# Mutating a nanobody against general transcription factor IIF subunit 2

The target is general transcription factor IIF subunit 2 from Platyhelminthes.

Target sequence, possibly one domain of the protein: MRREREDVLQDLFKAFERHQYYTFKDLVNLTKQPANYLQEILKEIGVFNSRPPHQNMWELKPEYRHYKEASKD

Starting nanobody, numbered sequentially rather than by an antibody scheme: QVQLVESGGGVVQPGRSLRLSCAASGSTSNILSIGWYRQAPGKQRELVASILTPRDVKNYADSVKGRFTISRDNSKNTMYLQMNSLKPEDTAVYYCYAFRMDKDEDHGFKLLKYWGQGTQVTVSS

Predicted structure:
Amino acid sequence: MRREREDVLQDLFKAFERHQYYTFKDLVNLTKQPANYLQEILKEIGVFNSRPPHQNMWELKPEYRHYKEASKD
Amino acid sequence: QVQLVESGGGVVQPGRSLRLSCAASGSTSNILSIGWYRQAPGKQRELVASILTPRDVKNYADSVKGRFTISRDNSKNTMYLQMNSLKPEDTAVYYCYAFRMDKDEDHGFKLLKYWGQGTQVTVSS
Repeated sequence: MRREREDVLQDLFKAFERHQYYTFKDLVNLTKQPANYLQEILKEIGVFNSRPPHQNMWELKPEYRHYKEASKD
Repeated sequence: QVQLVESGGGVVQPGRSLRLSCAASGSTSNILSIGWYRQAPGKQRELVASILTPRDVKNYADSVKGRFTISRDNSKNTMYLQMNSLKPEDTAVYYCYAFRMDKDEDHGFKLLKYWGQGTQVTVSS
């Protein structure tokens, strides 16, 4: 069952705060989402590395690394 | 921190068009996605169309592809849903939404969901 896209994005952003690079298999296991759906999402927010040193791993595009802390409270 | 006001709903005949508007006010920083859901009587709420920021990637439900177009005007903090070739099955309350993704120290990210009050669209002969 597909989760809401933004809920999946929340999990992915949290994961990429811990490590810069993940294999696709790791991201499927982490999100528990269908592979085709997850690949659509990753194409939007990430870059796939086809060459060393991080071959076959995904990382976030720079434009998705700049969310700010919630306002004070 | 984001207020959303829909307009443009109404009663129209099949085959006609409507344009919904959703004006946003408040802080638009950290907005991840904006779009429209709809809910017909006795049915679950379903996504109609969305824009994923900052690249404005658009997504549509299969039932509306080719008939509906989502757009936004950043200078007016307003998004639009152009609804062409309307059918009776498009009858629903339409809700605009905006989801913020704020960084949270403990969990990394907090997803905040904001909704409009809804506007009725009725398509009947």

All structures and outcomes here are computed predictions, and none is measured in an assay.

## 1. T53F

The T53F candidate, built from the starting nanobody, is predicted to bind about as well as that parent. In CDR2, T53 only grazes target Y64. F53 makes a backbone hydrogen bond to it, but the ring finds no packing partner, which may explain the tie. The parent stays.

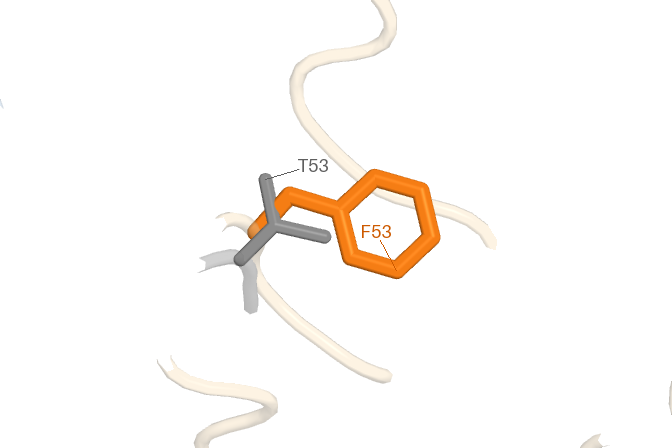
T53F, with the old side chain gray and the new one orange; target residues, blue in close-ups, are too distant to be drawn here. Each close-up shows one of several predicted models, with close polar atoms joined by dashes; the text follows the consensus of the predictions, so the two can differ.

## 2. N30R/Y97K

Benchmarked against the parent, N30R/Y97K ranks higher for predicted binding. In CDR1, N30 lies against target Y67 and hydrogen bonds to the K68 backbone, whereas R30 rests on target A70. In CDR3, Y97 hardly meets target E6, but K97 forms a salt bridge with target E4.

A positive charge plausibly suits this acidic stretch, although neither mutation is tested alone. Both are carried forward.

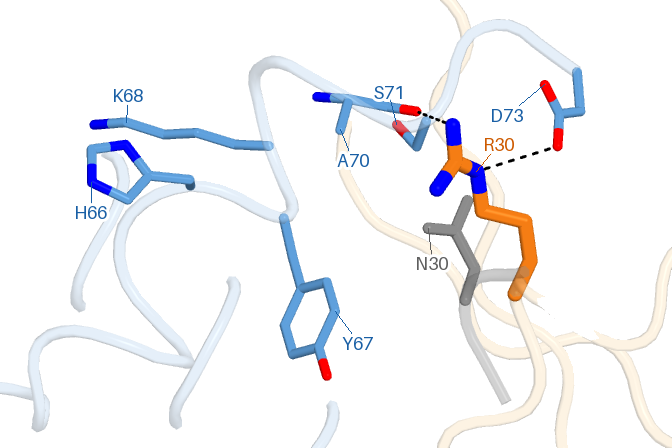
N30R beside target H66, Y67, K68, A70, S71 and D73.

## 3. L32D/S33T

Under L32D/S33T, predicted binding is far worse. In the parent's CDR1, L32 sits against target F13 and Y64, and S33 hydrogen bonds to target E6. The candidate cannot be placed reliably, so its contacts are unknown. Aspartate would bring a charge into an aromatic patch near an acidic residue, a likely penalty, but threonine may contribute too. Neither is kept.

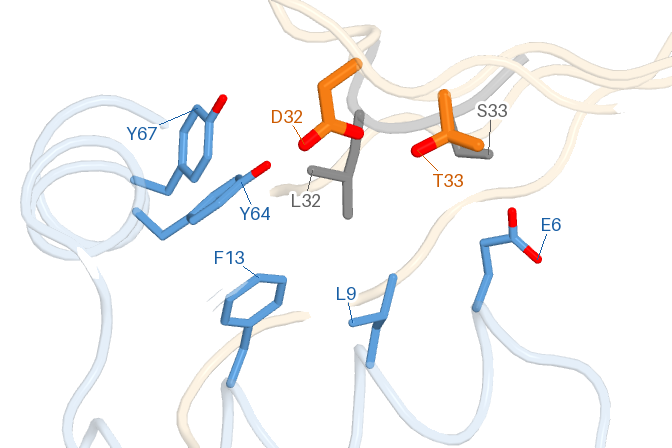
L32D/S33T laid onto the parent's pose, with target E6, L9, F13, Y64 and Y67.

## 4. K103W

When K103W is introduced, the modelled complex is far tighter. In CDR3, K103 offers only a salt bridge to target E17. Tryptophan keeps that partner through a hydrogen bond, packs against target E17, K68 and K72, and adds a backbone hydrogen bond to target S71.

Glutamate and lysine have hydrocarbon stems beneath their charged tips, and a broad indole ring probably gains by covering them. This candidate becomes the parent.

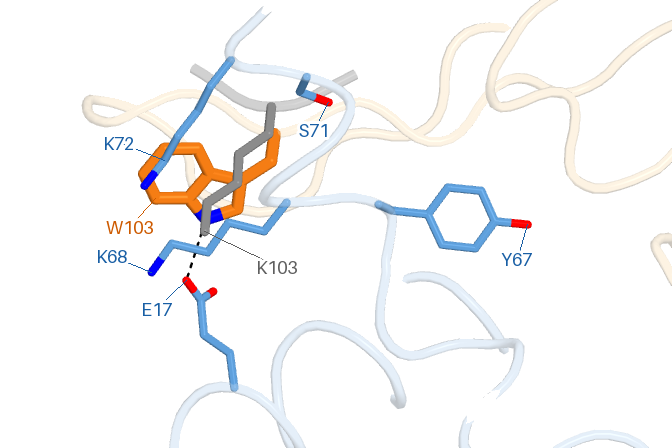
K103W among target E17, Y67, K68, S71 and K72.

## 5. R30H/L111A

R30H/L111A brings a large loss of predicted affinity. The parent's R30 now lies along target Y67, A70 and S71, hydrogen bonding to S71 and the A70 backbone, while L111 in CDR3 covers target E6 and Q10. No dependable arrangement emerges for the candidate. Both replacements are shorter and may fail to reach those partners, but their effects cannot be separated. The parent stands.

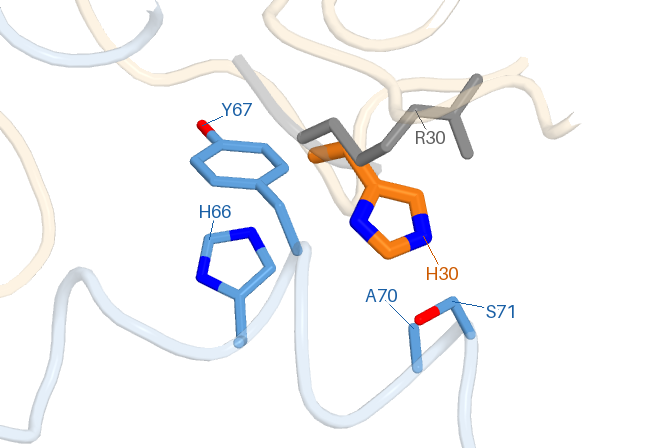
R30H near target H66, Y67, A70 and S71.

## 6. I31M/T53F

Built from the parent, I31M/T53F is predicted to be the stronger binder. CDR1 residue 31 only brushes target Y67 before and after, and binder residue 53 keeps its backbone hydrogen bond to target Y64. Nearby, binder L32 trades target Y64 for E6.

These contacts do not readily explain the gain. T53F was neutral on an earlier parent, but that does not prove I31M responsible. Both mutations are carried forward.

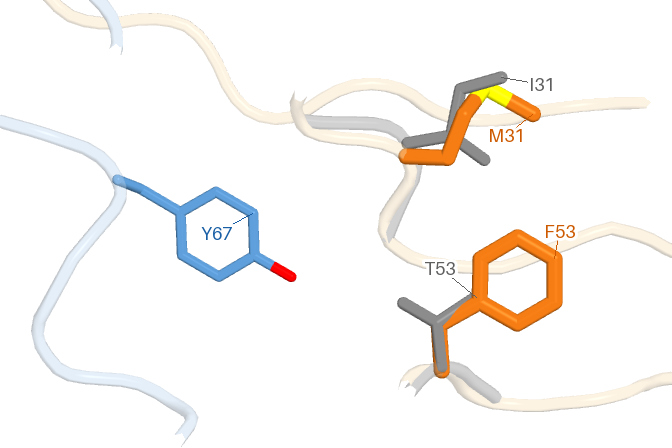
I31M/T53F with target Y67.

## 7. M31V/D102Y

Compared with the parent, M31V/D102Y ranks lower for predicted binding. Valine gives up methionine's faint contact with target Y67, while tyrosine in CDR3 settles against target S71, which D102 only skims. Binder R30 loses its hydrogen bond to that serine, and binder L32 moves from target E6 and L9 to F13 and Y64. The new packing may cost more than it adds, though either mutation could be responsible. Both are dropped.

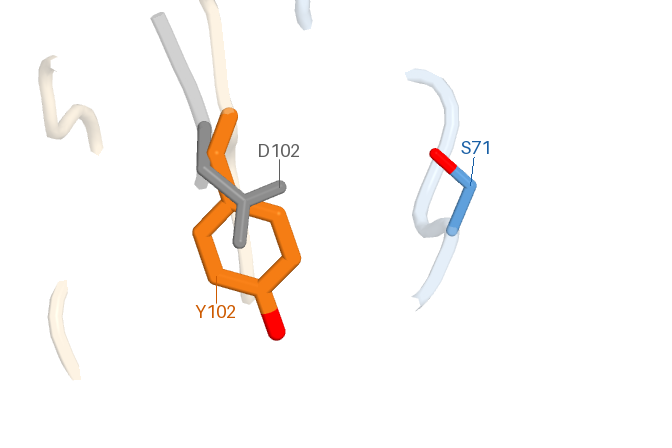
D102Y next to target S71.

## 8. F99L

With F99L, binding is predicted to be far worse. F99 in CDR3 spans target E4 and E6, but leucine reaches only E6. Binder S33 also loses its hydrogen bond to target E6, which bonds to framework Y37 instead. Hydrophobicity alone seems insufficient: the flat ring may both cover the glutamates and position E6 for its other partners. F99 stays.

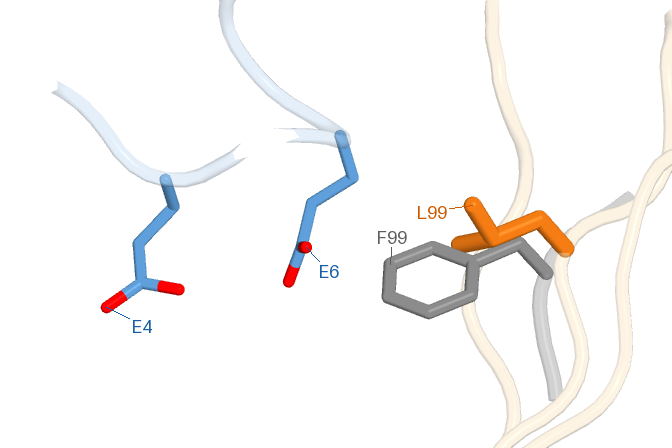
F99L beside target E4 and E6.

## 9. S33I/D102L

Introducing S33I/D102L makes the modelled complex far weaker. Isoleucine still touches target E6 but has no hydroxyl to preserve serine's hydrogen bond, and neighbouring binder L32 slips off target E6 and L9. Binder residue 102 remains at the fringe of target S71. The contacts point toward S33I as the costlier change, although it is not isolated. The parent is retained.

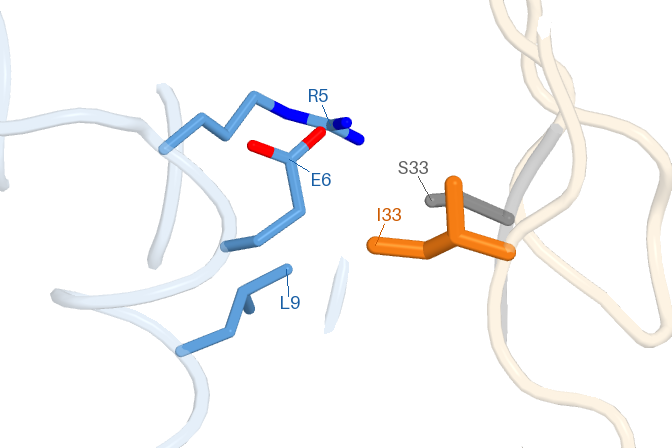
S33I with target R5, E6 and L9.

## 10. F53W

F53W leaves predicted affinity roughly at parity. Either residue makes a backbone hydrogen bond to target Y64, and the bigger ring adds no packing, so the side chain seems to contribute little directly. Binder L32 loses touch with target E6 at no evident cost. The parent keeps F53.

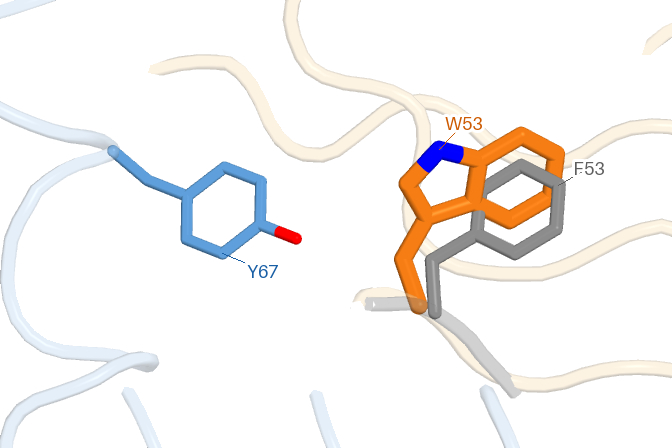
F53W near target Y67.

## 11. D102L/F109W

The D102L/F109W candidate is expected to be a weaker binder than its parent. F109 in CDR3 nestles among target F13, K14, E17, Y67 and K68. Tryptophan gains a backbone hydrogen bond to target Q10 but leaves E17, while L102 has no lasting target contact.

Binder W103 also loses its hydrogen bonds to target E17 and S71, suggesting that the pair disturbs a useful neighbour. Neither mutation is kept.

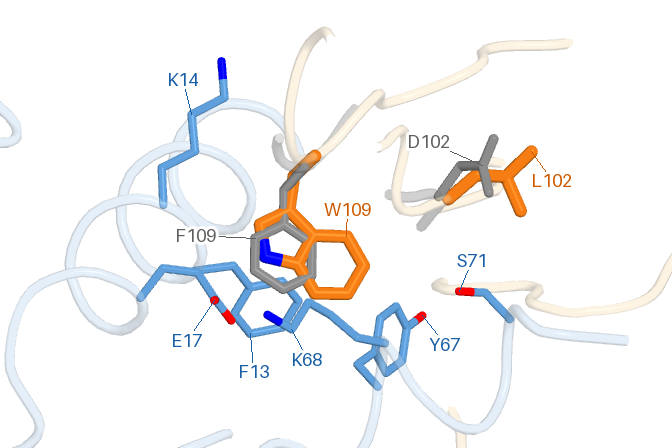
D102L/F109W among target F13, K14, E17, Y67, K68 and S71.

## 12. V57K/L111S

Set against the parent, V57K/L111S ranks far lower for predicted binding. In CDR2, lysine preserves valine's packing against target E44 and adds a salt bridge to it. Serine retains the backbone hydrogen bond to target Q10 but loses leucine's packing against E6 and Q10. A reasonable inference is that the salt bridge cannot repay the lost nonpolar cover, though K57 may have its own cost. The parent stays.

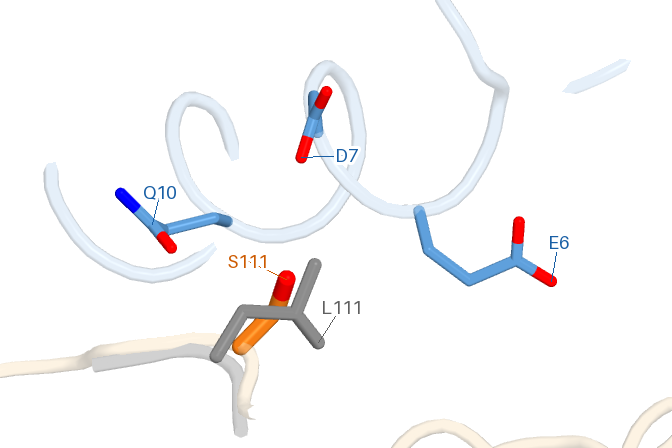
L111S beside target E6, D7 and Q10.

## 13. S33P/F109W

Under S33P/F109W, computed binding is far worse. The parent uses S33 to hydrogen bond with target E6 and F109 to fill the site around target F13 and Y67. The candidate yields no trustworthy pose for comparison. Proline removes the hydroxyl and constrains the backbone, which could compound any crowding from tryptophan. Both are discarded.

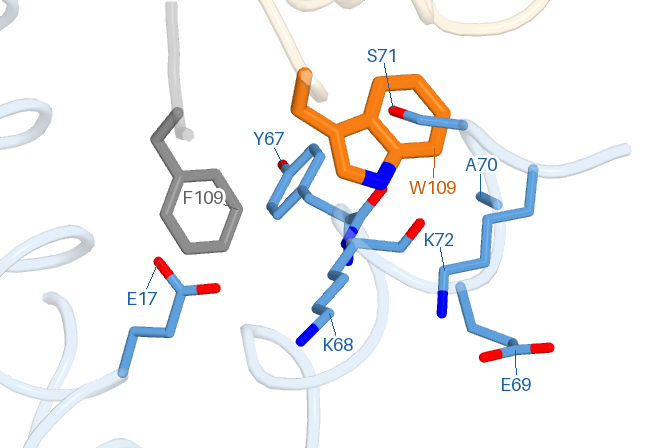
F109W laid onto the parent's pose, with target E17, Y67, K68, E69, A70, S71 and K72.

## 14. F109W

When F109W is introduced alone, the predicted complex is far weaker. Tryptophan keeps all of phenylalanine's packing partners and adds a hydrogen bond to target E17 and a backbone one to K14. However, binder W103 loses its own bond to E17, and binder R30 loses its packing against target Y67 and its bond to S71.

The larger ring seems to gain contacts at its neighbours' expense. Why the loss is milder alongside D102L is unclear. F109 stays.

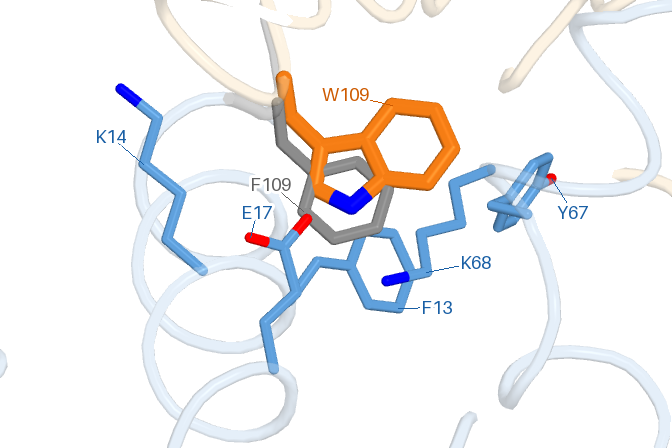
F109W among target F13, K14, E17, Y67 and K68.

## 15. F99S/W103Q

F99S/W103Q gives a large drop in predicted affinity. Serine hydrogen bonds to target E6 but surrenders the ring's packing across E4 and E6. Glutamine holds on to target K68 alone, losing tryptophan's contacts with E17, S71 and K72. Smaller polar groups appear to be poor substitutes for these aromatic surfaces, though each one's share of the loss is unknown. The parent is unchanged.

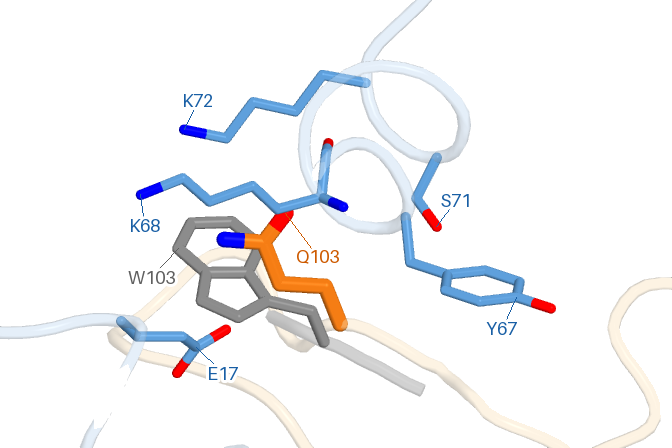
W103Q with target E17, Y67, K68, S71 and K72.

## 16. L52R/F99V

Made from the same parent, L52R/F99V is predicted to be a much weaker binder. L52 in CDR2 leans on target E44. Arginine adds a salt bridge there but also presses against the like-charged target R5. Valine scarcely reaches target E6 and abandons E4, both of which F99 covers. The whole binder shifts, pulling its R30 off target Y67 and A70. Repulsion and lost packing may both matter, and neither mutation is kept.

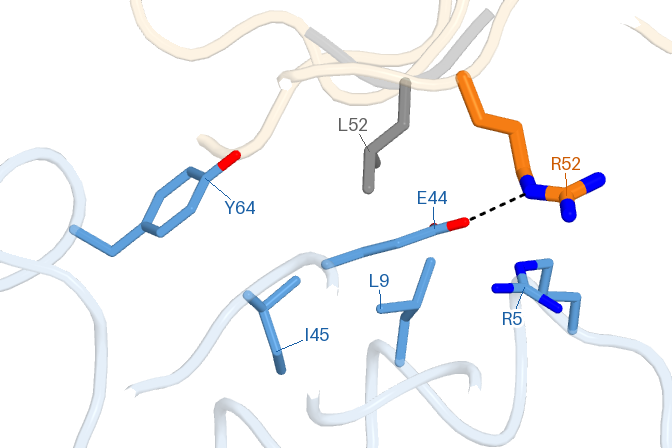
L52R near target R5, L9, E44, I45 and Y64.

## 17. K110R

Benchmarked against the parent, K110R ranks about equally for predicted binding. Lysine and arginine at this CDR3 position both make only glancing contact with target Q10. A swap that preserves charge at the interface's edge probably changes little that the target can sense. K110 remains.

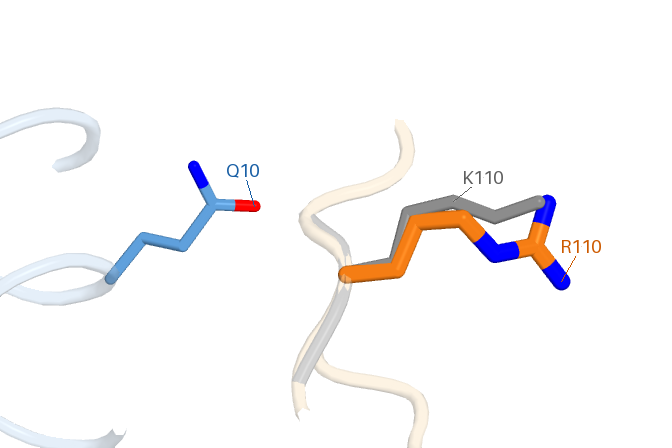
K110R beside target Q10.

## 18. W103Y

With W103Y, predicted binding is worse. Tyrosine reproduces tryptophan's hydrogen bonds to target E17 and S71 and its packing against E17 and K68, but misses K72. Binder R30 also loses its hydrogen bond to target S71. Taken with the lysine and glutamine versions, this suggests that ring area matters in addition to polar bonding. W103 stays.

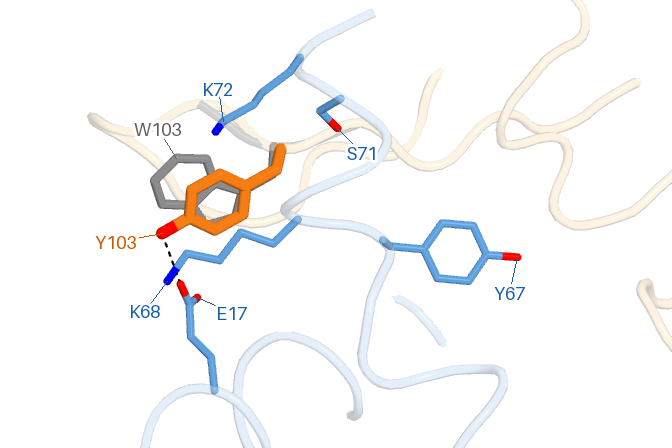
W103Y among target E17, Y67, K68, S71 and K72.

## 19. R30F/L111F

R30F/L111F leads to a large loss of predicted affinity. F30 touches only target A70, giving up arginine's contacts with Y67 and S71, including the hydrogen bond. F111 moves off target E6 toward F13 and K14, still touching Q10 but without leucine's backbone bond. Rigid rings may be unable to follow the surfaces the original side chains cover, although neither change is isolated. The parent is retained.

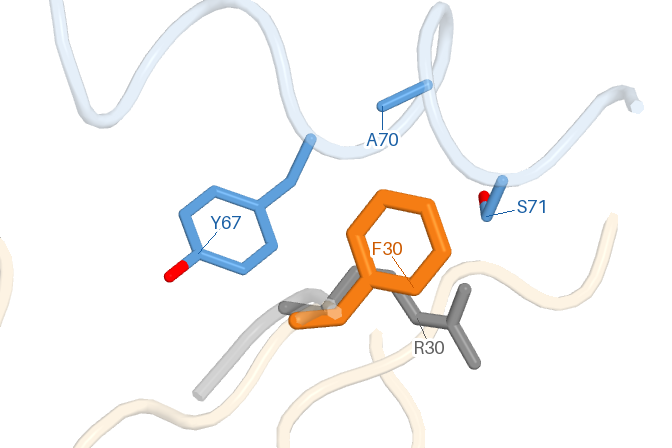
R30F beside target Y67, A70 and S71.

## What this target wants from a binder

The best design is candidate 6, which carries N30R/I31M/T53F/Y97K/K103W. It is predicted to bind far better than the starting nanobody, and its interface is modelled with confidence.

Final sequence: QVQLVESGGGVVQPGRSLRLSCAASGSTSRMLSIGWYRQAPGKQRELVASILFPRDVKNYADSVKGRFTISRDNSKNTMYLQMNSLKPEDTAVYYCKAFRMDWDEDHGFKLLKYWGQGTQVTVSS

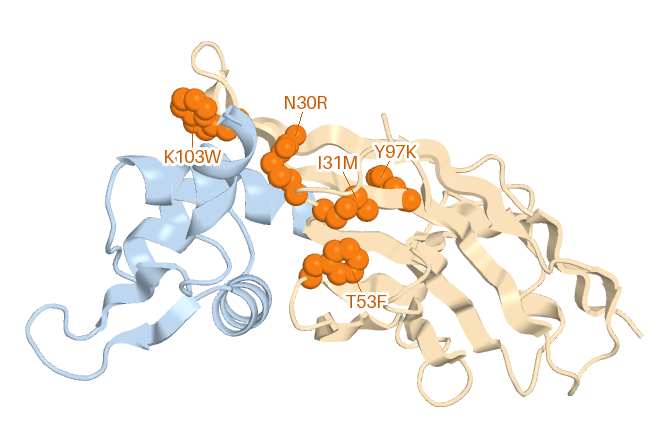
The final complex, with the target pale blue, the binder pale orange and side chains that differ from the start as orange spheres.

The predictions favor closely fitted nonpolar side chains in CDR3. Tryptophan at binder position 103, the only mutation to yield a gain alone, covers target E17, K68 and K72. Phenylalanine is preferred at binder 99, over target E4 and E6, and at binder 109, beside target F13 and Y67. Binder L111 covers target E6 and Q10, though its replacements all come paired with other mutations.

Around this core, paired mutations suggest a preference for hydrophobic L32, a small hydrogen bond donor in S33 facing target E6, a long polar R30 reaching target S71, and positive K97 opposite target E4. Binder M101 adds packing, binder R55 forms a salt bridge with target E63, and binder K113 pairs with target E4 and D7, but these positions are untested. Binder positions 53 and 110 tolerate the single swaps tried.

The predictions disfavor shrinking binder F99 or W103 and enlarging F109, and every pair that replaces its R30, L32, S33 or L111 fares far worse. They also warn against pursuing an extra salt bridge or hydrogen bond when it costs existing packing or a neighbour's contacts.